# A two-helix minibinder on an archaeal DNA-binding protein

The surface our binder covers is mostly helical. Two stretches of the target, an archaeal DNA-binding protein, come together here to present a mixture of nonpolar, amide and charged side chains. The binder, an 82-residue miniprotein, lays two helices across them.

Target sequence: MKEDKEKIQKQILEMENMAKQYLSQEALVRFGNLKSAHPDKAFQVSAVICQLANEGHLKSVINDQQFKDLLLRIEPENRQSSFRIMRK

Starting binder: SEEEEEEEEEREVRLMKEMVRTLRRLSAELVASAAALLEKISEGSSSSSEEYAAQLARVLRMLNFFRKLERNAQRYIARASQ

A model of the two together, with the target as the first chain:
């Protein structure tokens, strides 16, 4: 259990460090604050950044506004995705 | 304290479950990207084939990383449950 958790944490840090290479200084500060407050969202945006980079979709460094835009597009999974059933 | 340990374990399991959902979604997108690249390669374009192959290798490496992390997280969740 403890060893499994440490291995997972190491893998997460590895991915997050890779993602940080694509962030501007202002975006890096925002990422650090995000990780402290919402580690689940920090993981999600890190994975998205790495995926975009590996698919060749990133042309340049992600500035702070682009980073904020990414965060808005990453909705929490705890929101109902099937709102058409529960609409009204 | 026991209360603190139980709360931390429950939070960790919730985080692992969120991570698994994210990894599954992104892995599906990577599979789609790989399929599209394979089609580009099979079209036989001589000038672009090496670039598509290099991109495919990167996509497959990322997919392997996501799947490995997902397996580790699922194992953690299962062992935490019993």
């Amino acid at each position: 259990m403890k060893e499994d958790k440490e291995k997972i944490q190491k893998q997460i840090l590895e991915m997050e460090n890779m993602a940080k290479q694509y962030l501007s200084q202002e975006a890096l500060v925002r990422f650090g604050n995000l990780k402290s407050a919402h580690p689940d969202k920090a993981f999600q945006v890190s994975a998205v950044i790495c995926q975009l980079a590996n698919e060749g979709h990133l042309k340049s460094v992600i500035n702070d506004q682009q980073f904020k835009d990414l965060l808005l597009r990453i909705e929490p999974e705890n929101r109902q995705s099937s709102f058409r059933i529960m609409r009204k | 304290s026991e209360e603190e340990e139980e709360e931390e374990e429950e939070r960790e399991v919730r985080l692992m479950k969120e991570m698994v959902r994210t990894l599954r979604r992104l892995s599906a997108e990577l599979v789609a990207s790989a399929a599209a690249l394979l089609e580009k390669i099979s079209e036989g374009s001589s000038s672009s084939s090496e670039e598509y192959a290099a991109q495919l290798a990167r996509v497959l490496r990322m997919l392997n990383f996501f799947r490995k992390l997902e397996r580790n997280a699922q194992r953690y969740i299962a062992r935490a449950s019993q």

Nothing here has been assayed: all structures and effects on binding are a model's predictions. Each mutant carries two swaps in the binder and is compared with the baseline, the best design so far.

## The target's N-terminal helix and D40 edge

E18->R with R75->K may render the binder more potent than the starting design, the model predicts. On helix 1, E18 only brushes target Q44, whereas arginine forms a salt bridge with target D40. On helix 2, R75 sits near the like-charged target K7, while lysine makes no lasting contact. Either the new attraction or the relieved repulsion could help. Both swaps enter the baseline.

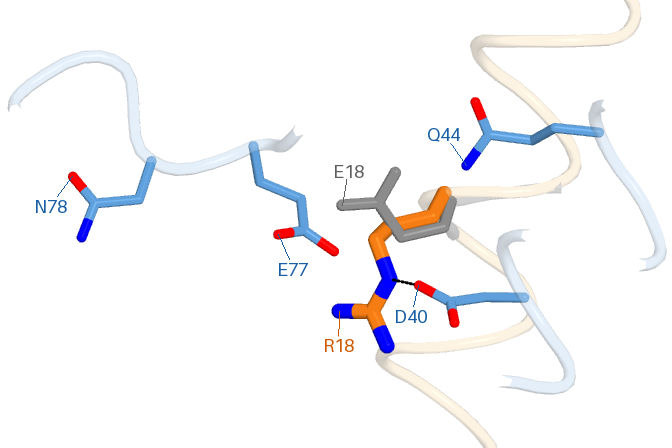
E18->R near target D40 and Q44, with the old side chain gray, the new one orange and target residues blue. Throughout, dashed lines are the polar contacts of just the one model drawn; a bond that most other predictions lack is treated as absent in the text.

The likely effect of F65->M with L69->R is that predicted binding gets far weaker. In the baseline's helix 2, F65 rests on target Q11 and M15, and L69 on target I8, Q11 and F43. The mutant cannot be placed reliably, so its contacts are unknown. Burying a charge against nonpolar side chains is a plausible cause, as is losing the ring.

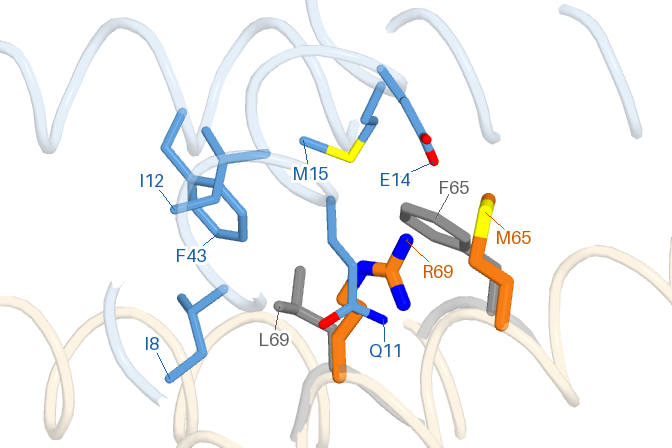
L69->R and F65->M laid onto the earlier design's pose, with target I8, Q11, M15 and F43.

For the M16->E, R79->F mutant, we'd expect binding far weaker than the baseline's. M16 on helix 1 lies against target I8, and R79 on helix 2 pairs with target D4. The swaps put charge at a nonpolar contact and remove it from an ionic one. No trustworthy pose emerges to tell them apart.

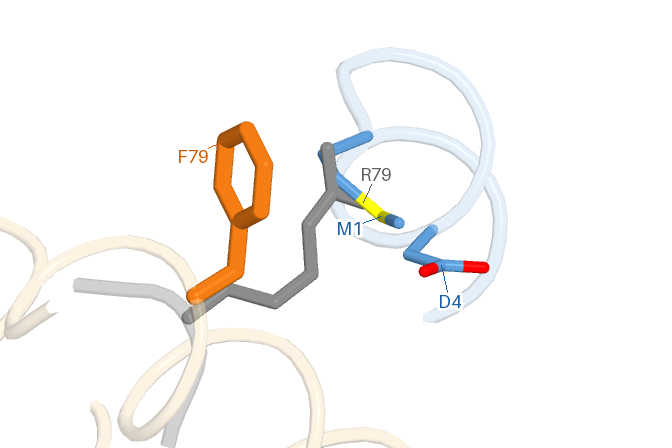
R79->F beside target M1 and D4.

E8->L with K68->R probably makes no difference to predicted binding, and the baseline stays. E8 on helix 1 grazes target K5, and leucine finds no steady partner. Position 68 on helix 2 only skims target Q11 with either side chain. Such marginal positions seem to have little to lose.

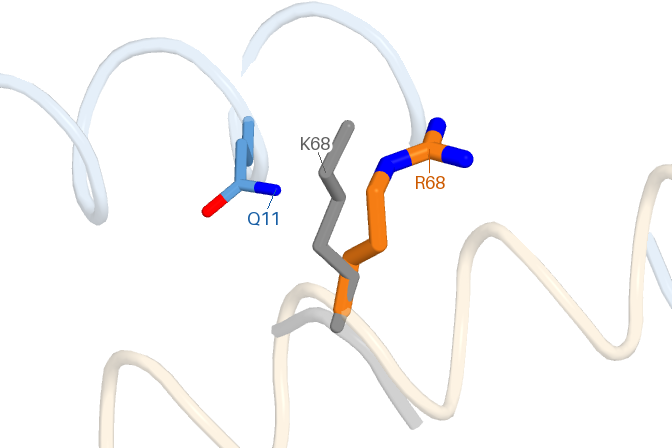
K68->R beside target Q11.

Judged against the baseline, E8->K with L69->E confers greatly diminished predicted binding. Again the pose is uncertain. Binder position 8, barely reaching target K5, has just tolerated leucine, so suspicion falls on L69. Both charges tried there accompany large losses, suggesting that target I8 and F43 need a nonpolar neighbor.

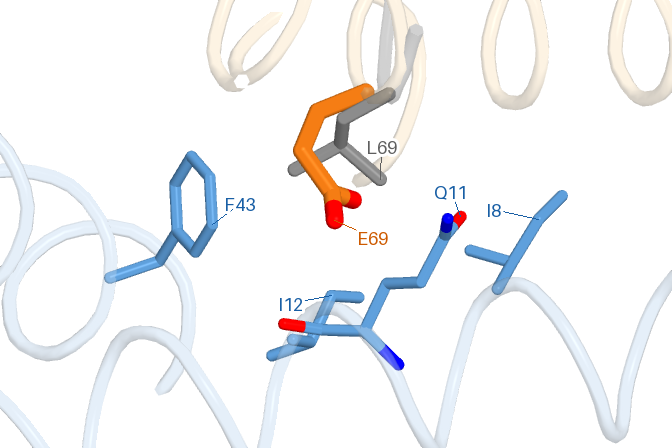
L69->E among target I8, Q11, I12 and F43.

## Around target Q51 and N54

One would expect the L26->D, R79->K mutant to bind far more weakly than the baseline. L26 on helix 1 covers target A47, V48 and Q51; aspartate scarcely reaches A47. Nearby contacts with target Q51 and E55 also go, though binder T22 gains a hydrogen bond to target Q44. Lysine at 79 keeps the bridge to target D4, so the short, charged aspartate is the likelier cause.

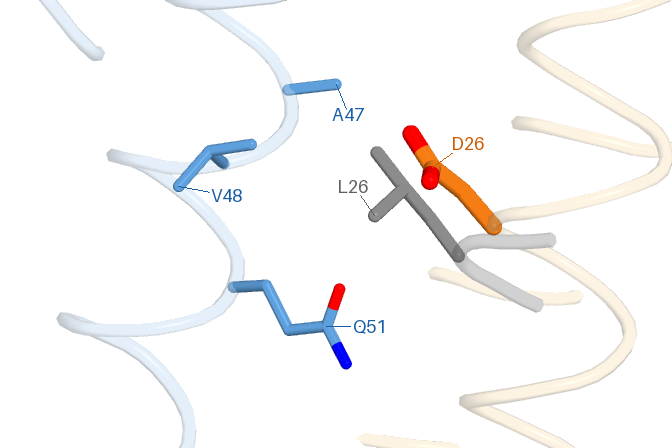
L26->D facing target A47, V48 and Q51.

E29->N with A73->M may render the binder more potent than the baseline, by prediction. On helix 1, asparagine keeps glutamate's hydrogen bond to target Q51 and also packs against it. On helix 2, A73 hardly reaches target I8, but methionine spreads over I8, I12 and F43. Covering that nonpolar patch is an appealing explanation, though either swap could contribute. Both are carried forward.

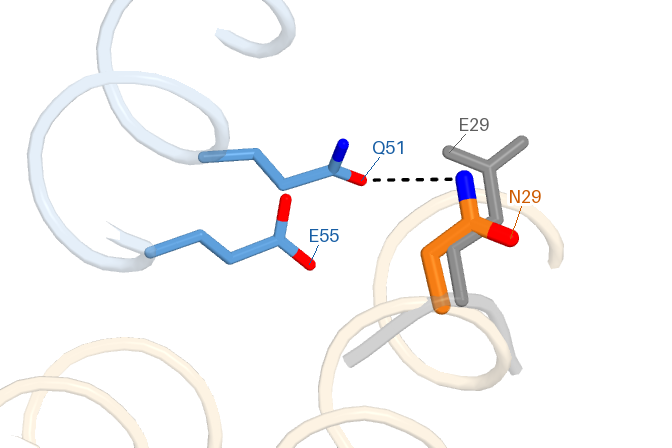
E29->N beside target Q51 and E55.

The likely effect of Q55->M with M62->Q, both on helix 2, is that predicted binding gets weaker. Methionine cannot reproduce binder Q55's hydrogen bond to the backbone of target E55. M62 rests on target C50 and N54; glutamine hydrogen-bonds to N54 but leaves C50. Binder N29 also loses target Q51. The new polar bond apparently fails to repay these losses.

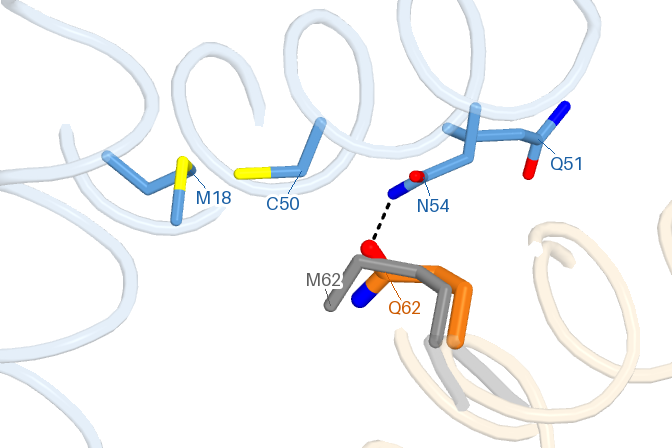
M62->Q near target C50, Q51 and N54.

## The rims and the middle of the site

For the E12->D, N72->L mutant, we'd expect binding on par with the baseline's, so neither swap is kept. On helix 1, aspartate preserves the salt bridge to target K5 but not the packing, and binder E8 now bridges to K5 too. On helix 2, leucine trades a hydrogen bond with target Q11 for packing on K7, still touching I8, while binder L69 slips off both I8 and Q11. Gains and losses may cancel.

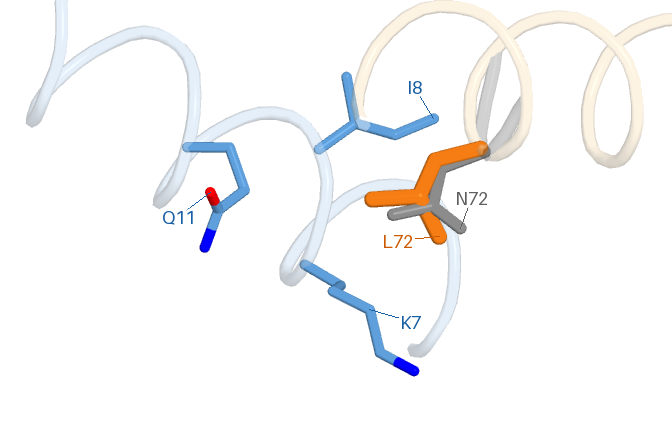
N72->L with target K7, I8 and Q11.

R58->E with R79->H, both on helix 2, probably impairs predicted binding. Position 58 only grazes target N54, before and after. Histidine at 79 still touches target M1 but, being shorter and mostly neutral, loses the bridge to D4. Contacts with target Q51 and E55 also lapse, perhaps because the new glutamate makes that region more negative.

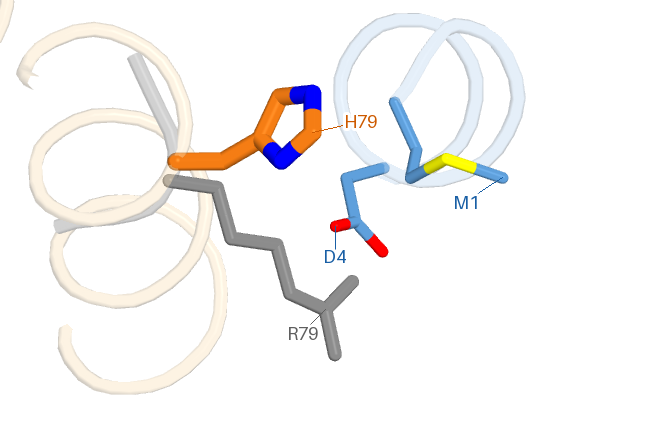
R79->H beside target M1 and D4.

Judged against the baseline, E12->Q with M62->H confers diminished predicted binding. Glutamine still lies against target K5 but cannot form a salt bridge. Histidine keeps the packing on target C50 and N54 and adds a hydrogen bond to N54. The lost charge pair is the visible cost, though partly burying a polar ring may also hurt.

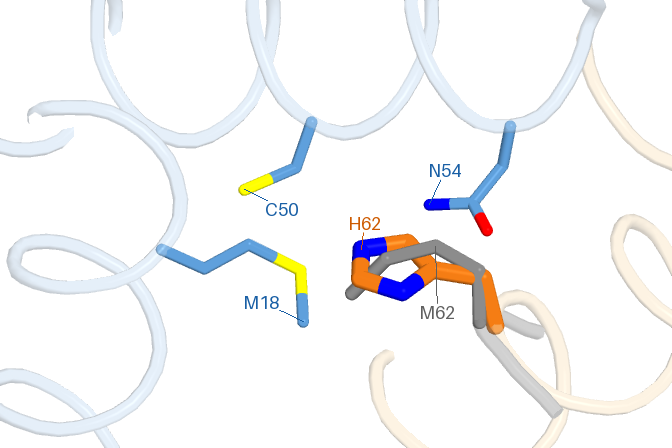
M62->H with target M18, C50 and N54.

One would expect the T22->Y, M62->S mutant to bind far more weakly than the baseline. T22 on helix 1 touches target F43 and Q44; tyrosine adds packing on D40 and a hydrogen bond to Q44. Little serine hydrogen-bonds to target N54 but gives up methionine's packing. Binder L26, N29 and L30 lose contacts too. A bulky ring in one place and a gap in another may unseat the helices.

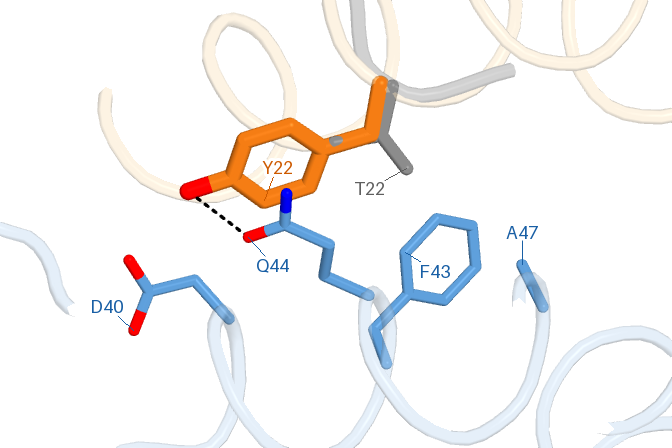
T22->Y among target D40, F43, Q44 and A47.

L26->Q with A80->I may leave the binder as potent as the baseline, the model predicts, and neither is adopted. Glutamine still covers target A47 and V48, and now hydrogen-bonds to Q51. Position 80, near the end of helix 2, barely meets target M1 either way. Comparison with aspartate suggests that position 26 accepts polarity if the side chain is long enough and uncharged.

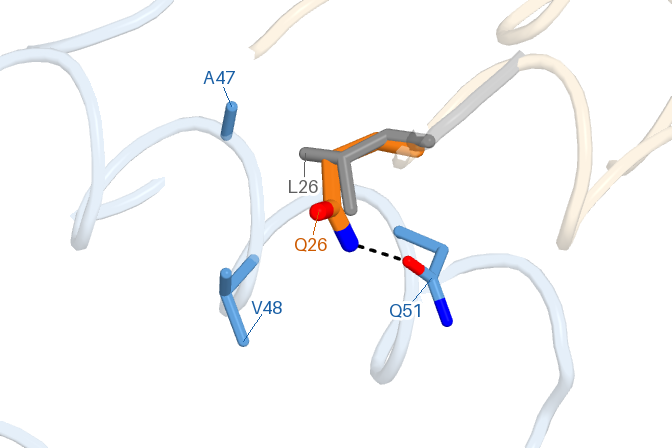
L26->Q facing target A47, V48 and Q51.

The likely effect of Q55->L with R58->K is that predicted binding gets neither stronger nor weaker, so the baseline stands. Leucine loses the hydrogen bond and packing with target E55, while lysine settles against target N54, which arginine only brushed. That backbone hydrogen bond seems dispensable, or else the lysine compensates.

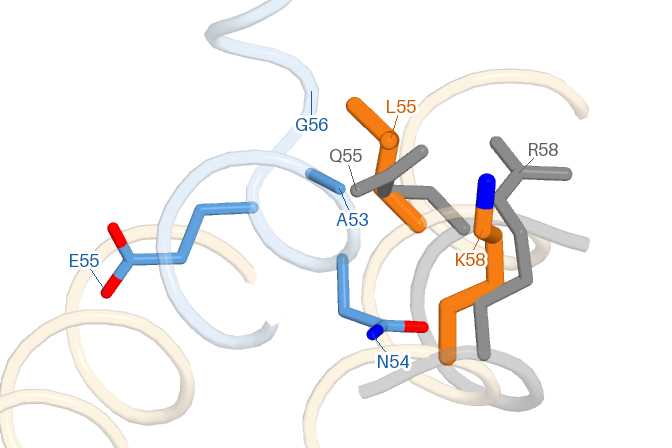
Q55->L and R58->K near target N54, E55 and G56.

## Along the binder's second helix

For the E12->G, F65->K mutant, we'd expect binding weaker than the baseline's. Glycine abandons target K5 and tends to destabilize helices. Lysine leaves target Q11 and M15 and merely grazes target M18, although binder F66 now reaches M15. Either lost contact could account for the decline.

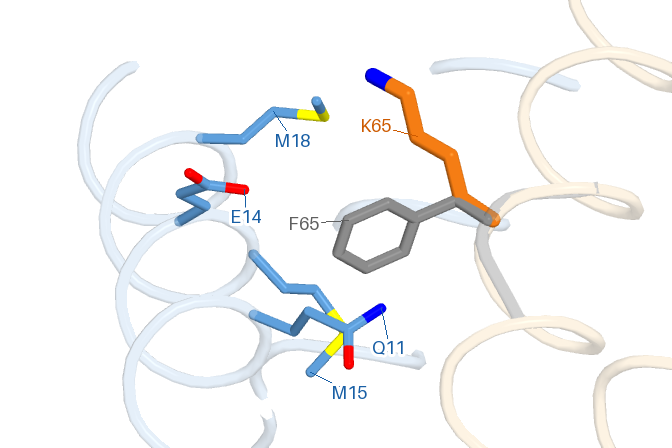
F65->K near target Q11, E14, M15 and M18.

F66->Y with Y76->F probably impairs predicted binding. Position 66 stays on target A47 with its added hydroxyl. Position 76, losing one, keeps target K5 and I8 but drops M1. Despite some new contacts elsewhere, binder L26 comes away from target A47, V48 and Q51, perhaps because the added hydroxyl crowds that region.

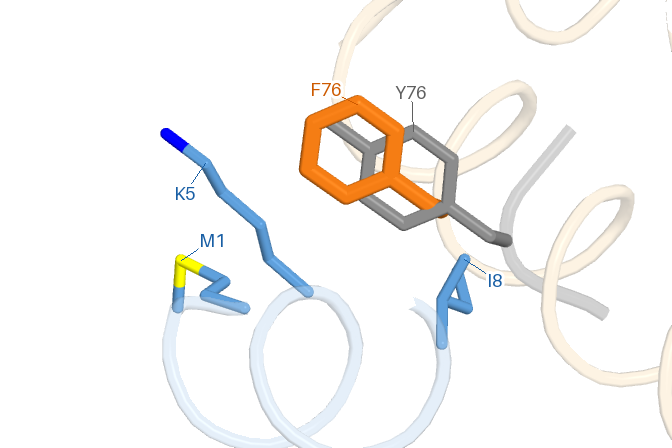
Y76->F with target M1, K5 and I8.

Judged against the baseline, Q55->R with F65->L confers greatly diminished predicted binding. Arginine barely reaches target E55 and forms no salt bridge, despite the opposite charge. Leucine keeps target M15 but loses Q11, and binder N29, L30 and S33 lose contacts around target Q51 and E55. The phenylalanine's broad face may matter, but these changes do not fully explain the size of the drop.

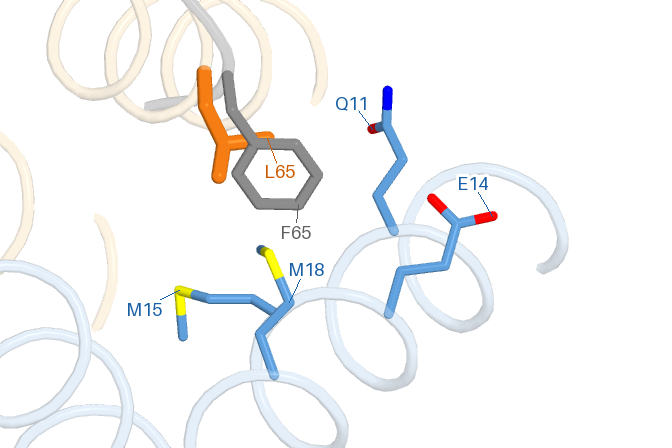
F65->L near target Q11, E14, M15 and M18.

## What this target wants

The best design carries E18->R, R75->K, E29->N and A73->M. It has a confidently modelled interface and is predicted to bind better than the start.

Final binder: SEEEEEEEEEREVRLMKRMVRTLRRLSANLVASAAALLEKISEGSSSSSEEYAAQLARVLRMLNFFRKLERNMQKYIARASQ

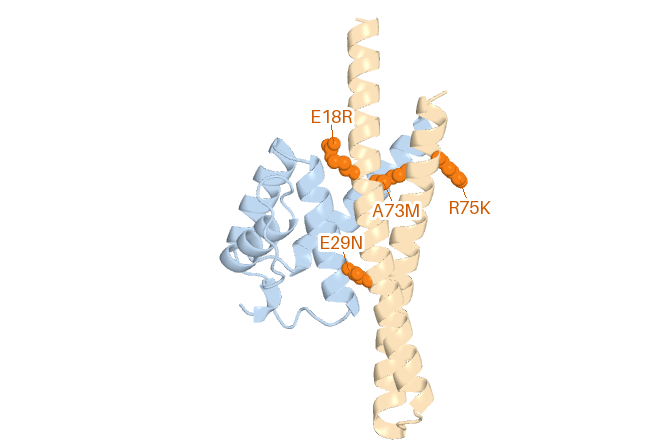
The final complex, with the target pale blue, the binder pale orange and side chains that differ from the start as orange spheres.

Because swaps come in pairs, preferences at single positions are inferences. The predictions favor nonpolar cover for target I8, I12 and F43, supplied by binder M16, M19, L23, L69 and M73. They favor phenylalanine at binder 65 over target M15 and methionine at 62 over target C50. Position 26 appears to need an uncharged side chain reaching target A47 and V48, with leucine or glutamine serving, and N29 suits target Q51.

At the rim, the favored designs have complementary charges: an acid at binder 12 for target K5, and arginines at 18 and 79 for target D40 and D4.

The predictions argue against charge at binder 16, 26 or 69, and against replacing F65 or trading M62 for a polar residue, even one that gains a hydrogen bond. Extra bulk at 22 and 66 also calls for caution.